Reshaping a nanobody against a CHC2 zinc finger

A tryptophan sits on a strand of the CHC2 zinc finger from Nitrosomonadaceae, offering its broad ring to a binder. With a tyrosine and a phenylalanine, it forms the aromatic site that our nanobody is modelled to cover.

Target sequence: MNATMRLLQDIKAYLSPRDFYRIELPTMASPRGDDWVNGGLCPFHADRHPGSYYVNLKTGAFCCFSCDANGGDIVSFLQLRDGLSFREALRKLADEWGV

Starting nanobody: QVQLVESGGGLVQPGGSLRLSCAASRSDSIIPIEGWYRQAPGKERESVASHLIGEPPDYADSVKGRFTISRDNAKNTVYLQMNSLKPEDTAVYYCTTLAENSPSPSWGQGTQVTVSS

The two are predicted to dock like this:
Amino acid sequence: MNATMRLLQDIKAYLSPRDFYRIELPTMASPRGDDWVNGGLCPFHADRHPGSYYVNLKTGAFCCFSCDANGGDIVSFLQLRDGLSFREALRKLADEWGV
Amino acid sequence: QVQLVESGGGLVQPGGSLRLSCAASRSDSIIPIEGWYRQAPGKERESVASHLIGEPPDYADSVKGRFTISRDNAKNTVYLQMNSLKPEDTAVYYCTTLAENSPSPSWGQGTQVTVSS
């Protein structure tokens, strides 16, 4: 297992998608439940109305029904939102969240 | 993979009503998020309605008060009730679902709605 894959495992073990999205999606309301919730305003297009963007607080998956942005975890979210490579997204998560 | 089949489209006069249906043919998973999407020729695709189980439905501003999303879990079917139809509602309407274990939505093939005198 290389260092990059070790870092991914550490991030997924120590950083919950709920904690990540609570910080990174400031327009997300306090959700009830641990699964799919409304994510607030979509960060992937010029969204003026909440209600088409969803995140999964257990898996980190996300989907916008308006602009079709989607991905399977918080790493994919950072890659898409910030234009980062996989390695860059892992480094950002590790640095900003103390992993 | 969930397969979706839309039906209920057609030609209707302004002010009329239609009820679109979307049947899920492989529905042995929980489907927490369902929605309706439309595209008219030469226009961008737009979300019409979406619904997260346990929350109020969300609607595009252009259809609020006229369209209602609902579901019948016994039939694995999602509906879009469209009232007070306008020529601007003319489009191909697609249903979508986002299954519990999927990071991306499933889409139907679409049903045409035409509102014209």

Every structure and binding effect described here is computed, and none is measured. At the start, binder residues P32, I33, L52 and L98 surround the tryptophan, target W36. Binder I33 also reaches target Y54 and F65, while binder framework residues Y37 and R45 meet target F65 and D68, respectively. Each design is built from the current lead, the best sequence so far, and compared with it.

We begin with P105→N in CDR3, replacing a proline that rests against target C63. Predicted affinity decreases relative to the starting nanobody, which remains the current lead. The design has no reliable bound position. Asparagine is more polar and flexible than proline, so it may cost both a nonpolar contact and some loop rigidity.

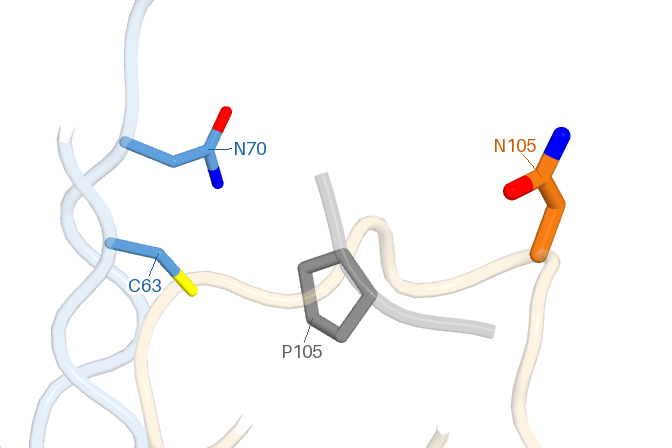
P105→N is laid onto the earlier design's pose, with the old side chain gray, the new one orange, and target C63 and N70 blue. Here and below, any dashes link polar atoms that lie close in one sampled model; the discussion ignores those that don't recur across predictions.

The next design pairs A99→W with E100→Y in CDR3. The alanine grazes target W36, and the glutamate lies near the like charge of target D35. With these substitutions, modelled binding comes out weaker than for the current lead. No dependable complex emerges. Two added rings may crowd the loop, but their effects cannot be separated.

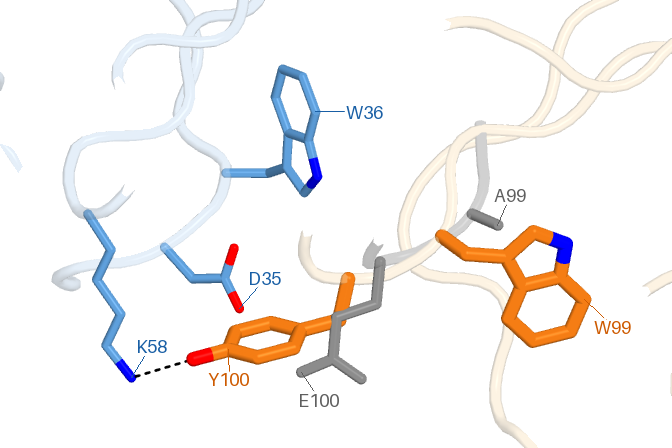
A99→W and E100→Y are shown with target D35, W36 and K58.

In CDR1, we try I30→D with E34→V. The isoleucine has no lasting target contact, and the glutamate only brushes target F65. Predicted binding rises, and this design becomes the current lead. Neither new residue gains a contact, although binder Y37 acquires a hydrogen bond to target D68. Contacts at the substituted positions do not explain the gain, which may be indirect.

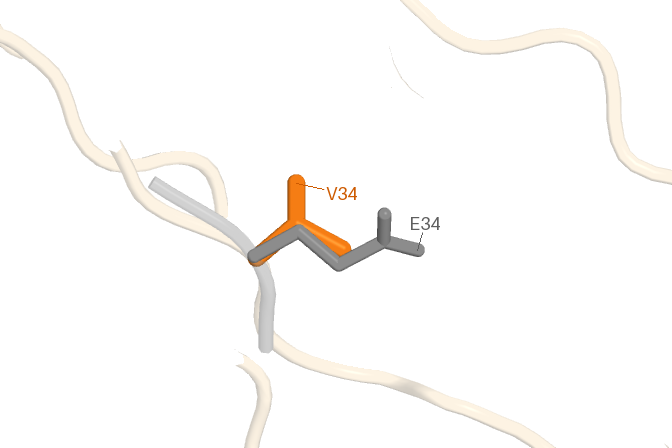
E34→V appears with no target residue close enough to be drawn.

Design G35→F puts a ring on a CDR1 glycine that lightly touches target F65. Computed affinity falls far below that of the current lead, and the nanobody cannot be placed with confidence. Glycine has no side chain, and there is probably too little room here for a large one.

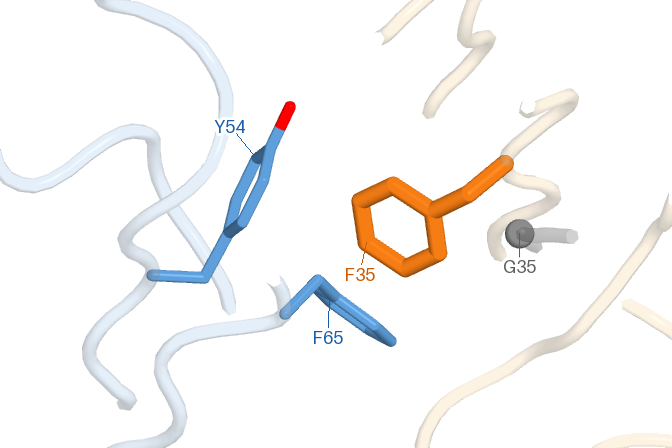
G35→F is shown beside target Y54 and F65.

In CDR2, S50→Y replaces a serine that hydrogen-bonds to target Y54 and the backbone of target G51, and lies against target Y54 and F65. With tyrosine, binding is predicted to be weaker. The bound arrangement is uncertain. Both side chains carry a hydroxyl, but tyrosine holds it much farther out, probably overshooting the serine's partners.

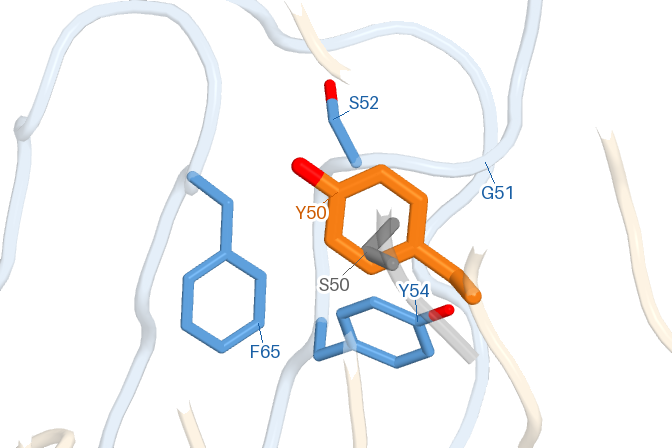
S50→Y is drawn with target G51, S52, Y54 and F65.

Next comes P103→I, at a CDR3 proline that skims target A61 and G71. Modelled binding rises, and the substitution joins the current lead. The isoleucine settles against target G71 and G72, whose lack of side chains plausibly leaves a flat patch for it to cover. Other contacts shift too: hydrogen bonds form from binder Y37 to target S52, from binder R45 to the target F65 backbone, and from the binder E100 backbone to target W36. Binder Y37 gives up its bonds to target D68 and the F65 backbone, and binder S50 stops packing against that phenylalanine.

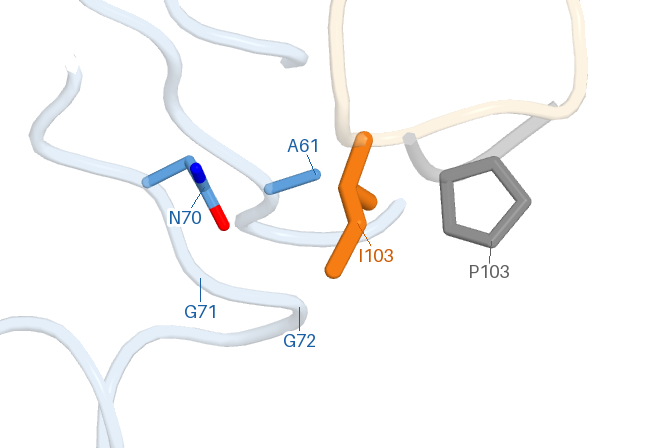
P103→I appears with target A61, N70, G71 and G72.

A CDR3 design combines E100→M, S102→I and I103→Y. The glutamate sits near target D35 and bonds through its backbone to target W36, the serine grazes that tryptophan, and the isoleucine covers the two target glycines. Predicted affinity decreases relative to the current lead. Binder Y103 spreads across target W36, A61, N70, G71 and G72, but binder I102 adds no contact and M100 has no persistent one. Losing the backbone bond may outweigh the wider packing, though no single substitution can be blamed.

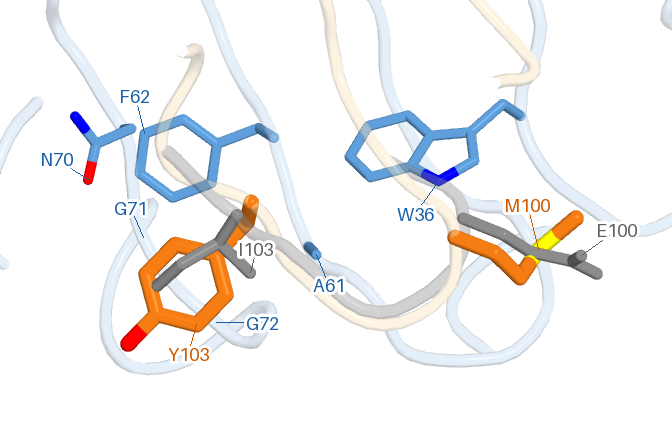
I103→Y and E100→M are shown with target W36, A61, F62, N70, G71 and G72.

E100→W changes only the glutamate, with its backbone bond to target W36 and its charge near target D35. With tryptophan, computed binding comes out weaker. The ring leans on target D35, and the backbone bond is gone. Removing a repulsion should help in principle, but glutamate may support a loop shape that is worth more than its charge costs.

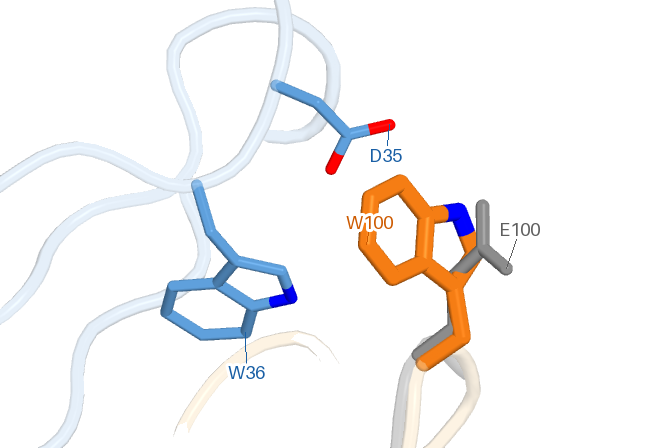
E100→W is drawn beside target D35 and W36.

We then try E55→H in CDR2, where the glutamate forms a salt bridge with target R32. Predicted binding drops sharply. The histidine hardly reaches the arginine, and binder R45 loses its bond to the target F65 backbone. A mostly neutral side chain is probably a poor partner for this positively charged part of the target.

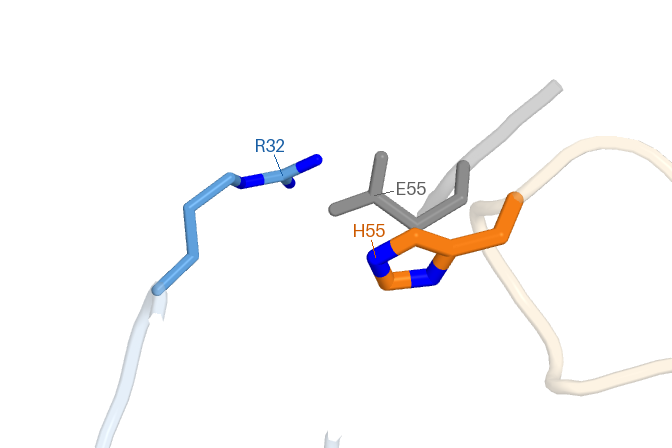
E55→H is shown with target R32.

Design D58→E lengthens a CDR2 acid that sits at the fringe of target P50 and G51. Modelled affinity roughly matches that of the current lead, so the aspartate stays. The glutamate makes only glancing contact with target N38 and G51, apparently trading one marginal interaction for another.

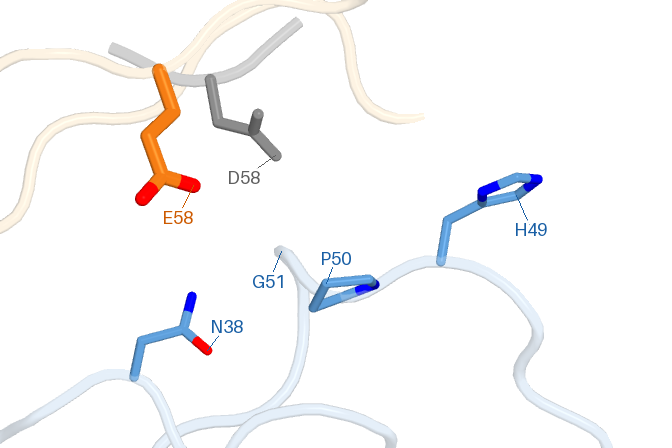
D58→E appears with target N38, H49, P50 and G51.

I103→S shrinks the binder side chain covering target G71 and G72. With serine, predicted binding comes out weaker than for the current lead. It brushes those glycines and their neighbours without packing firmly, and binder Y37 loses its hydrogen bond to target S52. This suggests that the patch suits isoleucine's nonpolar surface and shape.

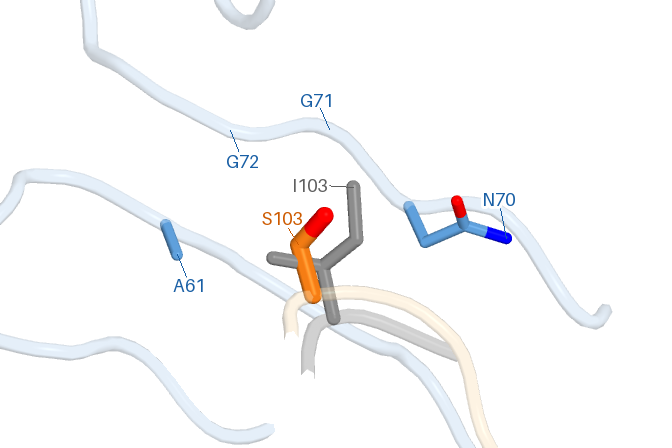
I103→S is drawn with target A61, N70, G71 and G72.

Another design brings together S50→R, L98→E and P105→F. In the current lead, the serine lightly touches target G51 and Y54, the leucine lies against target W36, C63 and F65, and the proline meets the last two. Computed binding drops steeply, with no credible placement on the target. Charges can be costly to bury, and the added ring may not fit, but the contributions are not isolated.

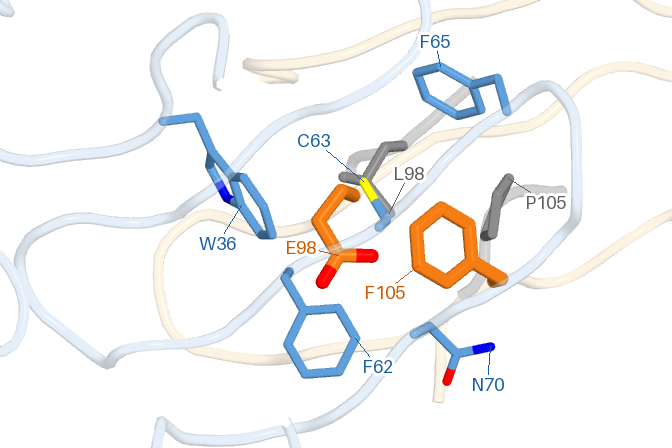
P105→F and L98→E are shown with target W36, F62, C63, F65 and N70.

Design L52→V trims a CDR2 leucine nestled against target W36, V37 and Y54. Predicted affinity increases, making this the current lead. Valine keeps the same partners. Meanwhile, binder D58 gains a hydrogen bond to target N38 and binder I103 packs against target N70, although the salt bridge between binder R45 and target D68 is lost. The shorter side chain may let the surrounding surfaces fit more closely.

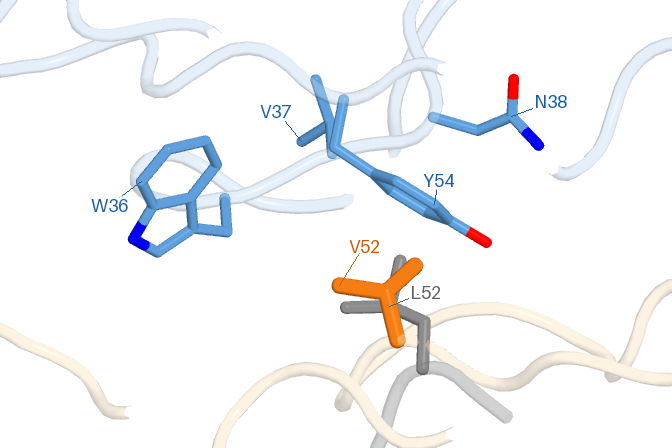
L52→V appears beside target W36, V37, N38 and Y54.

In CDR3, T96→H replaces a threonine that lies against target F65. With histidine, computed binding comes out far weaker than for the current lead, and no trustworthy bound structure results. The ring may be too large for the space beside the phenylalanine.

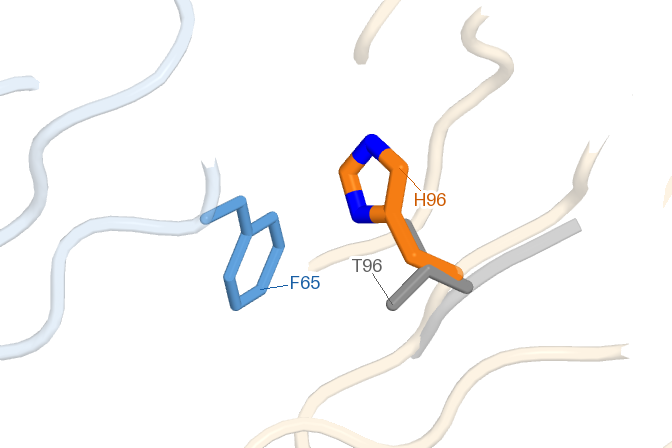
T96→H is drawn with target F65.

We next try P32→A, D58→E and S104→K, one in each CDR. The proline rests on target W36, the aspartate bonds to target N38, and the serine has no consistent partner. Modelled binding rises, and all three enter the current lead. Alanine and glutamate preserve their predecessors' contacts, while lysine just reaches target N70. Such small differences do not explain the gain, and D58→E alone made little difference in an earlier lead.

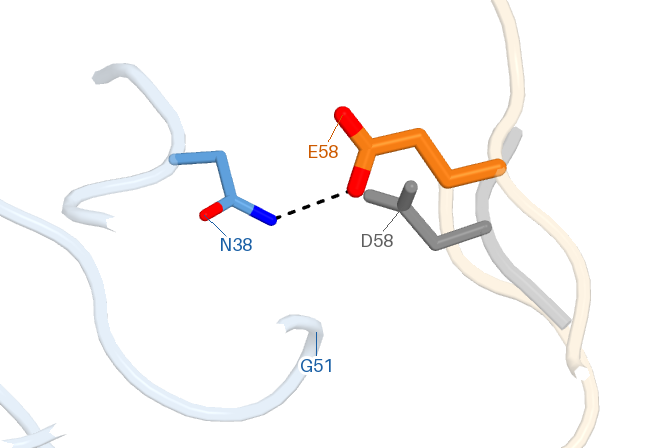
D58→E is shown with target N38 and G51.

Design L98→F changes a CDR3 leucine that presses against target W36. Predicted affinity falls far below that of the current lead, and the substitution is not kept. The complex no longer has a well-defined arrangement. Phenylalanine is also hydrophobic, so the likely problem is the size and rigid shape of its ring.

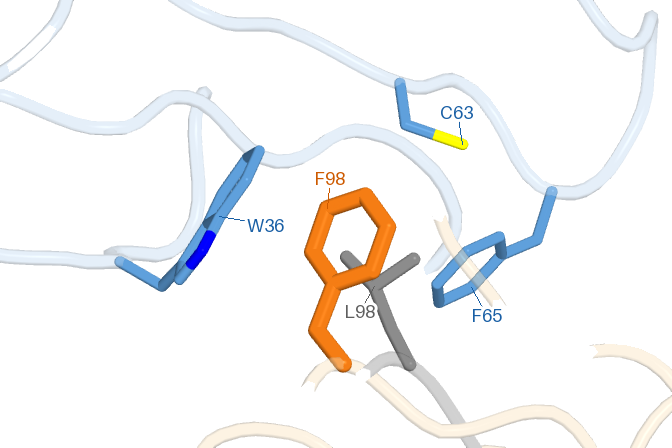
L98→F appears with target W36, C63 and F65.

The best design overall carries I30→D, P32→A, E34→V, L52→V, D58→E, P103→I and S104→K. It is predicted to bind far better than the starting nanobody, with a confidently modelled interface.

Final nanobody: QVQLVESGGGLVQPGGSLRLSCAASRSDSDIAIVGWYRQAPGKERESVASHVIGEPPEYADSVKGRFTISRDNAKNTVYLQMNSLKPEDTAVYYCTTLAENSIKPSWGQGTQVTVSS

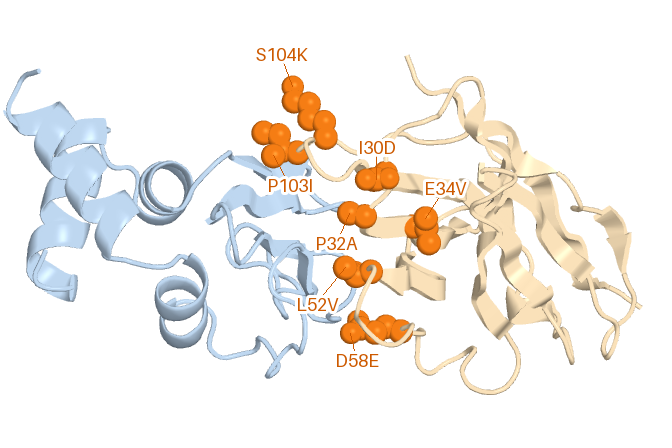
The whole final complex shows the target in pale blue, the binder in pale orange, and side chains that differ from the start as orange spheres.

For this target, the predictions favor mostly compact side chains around the rings of W36, Y54 and F65. Binder A32, I33, V52, T96, L98 and P105 supply that packing, with framework Y37 and W107 also meeting target F65. Isoleucine at binder position 103 suits the patch around target N70 and G71.

Around this core, the predictions favor a small hydroxyl at binder position 50 for target Y54, an acid at 55 near target R32, and either acid at 58 for target N38. They also favor keeping binder E100 and its backbone bond to target W36, despite the nearby like charge. They disfavor larger rings at binder positions 35, 50, 96, 98 and 100, small polar residues at 103 and 105, and histidine in place of the acid at 55.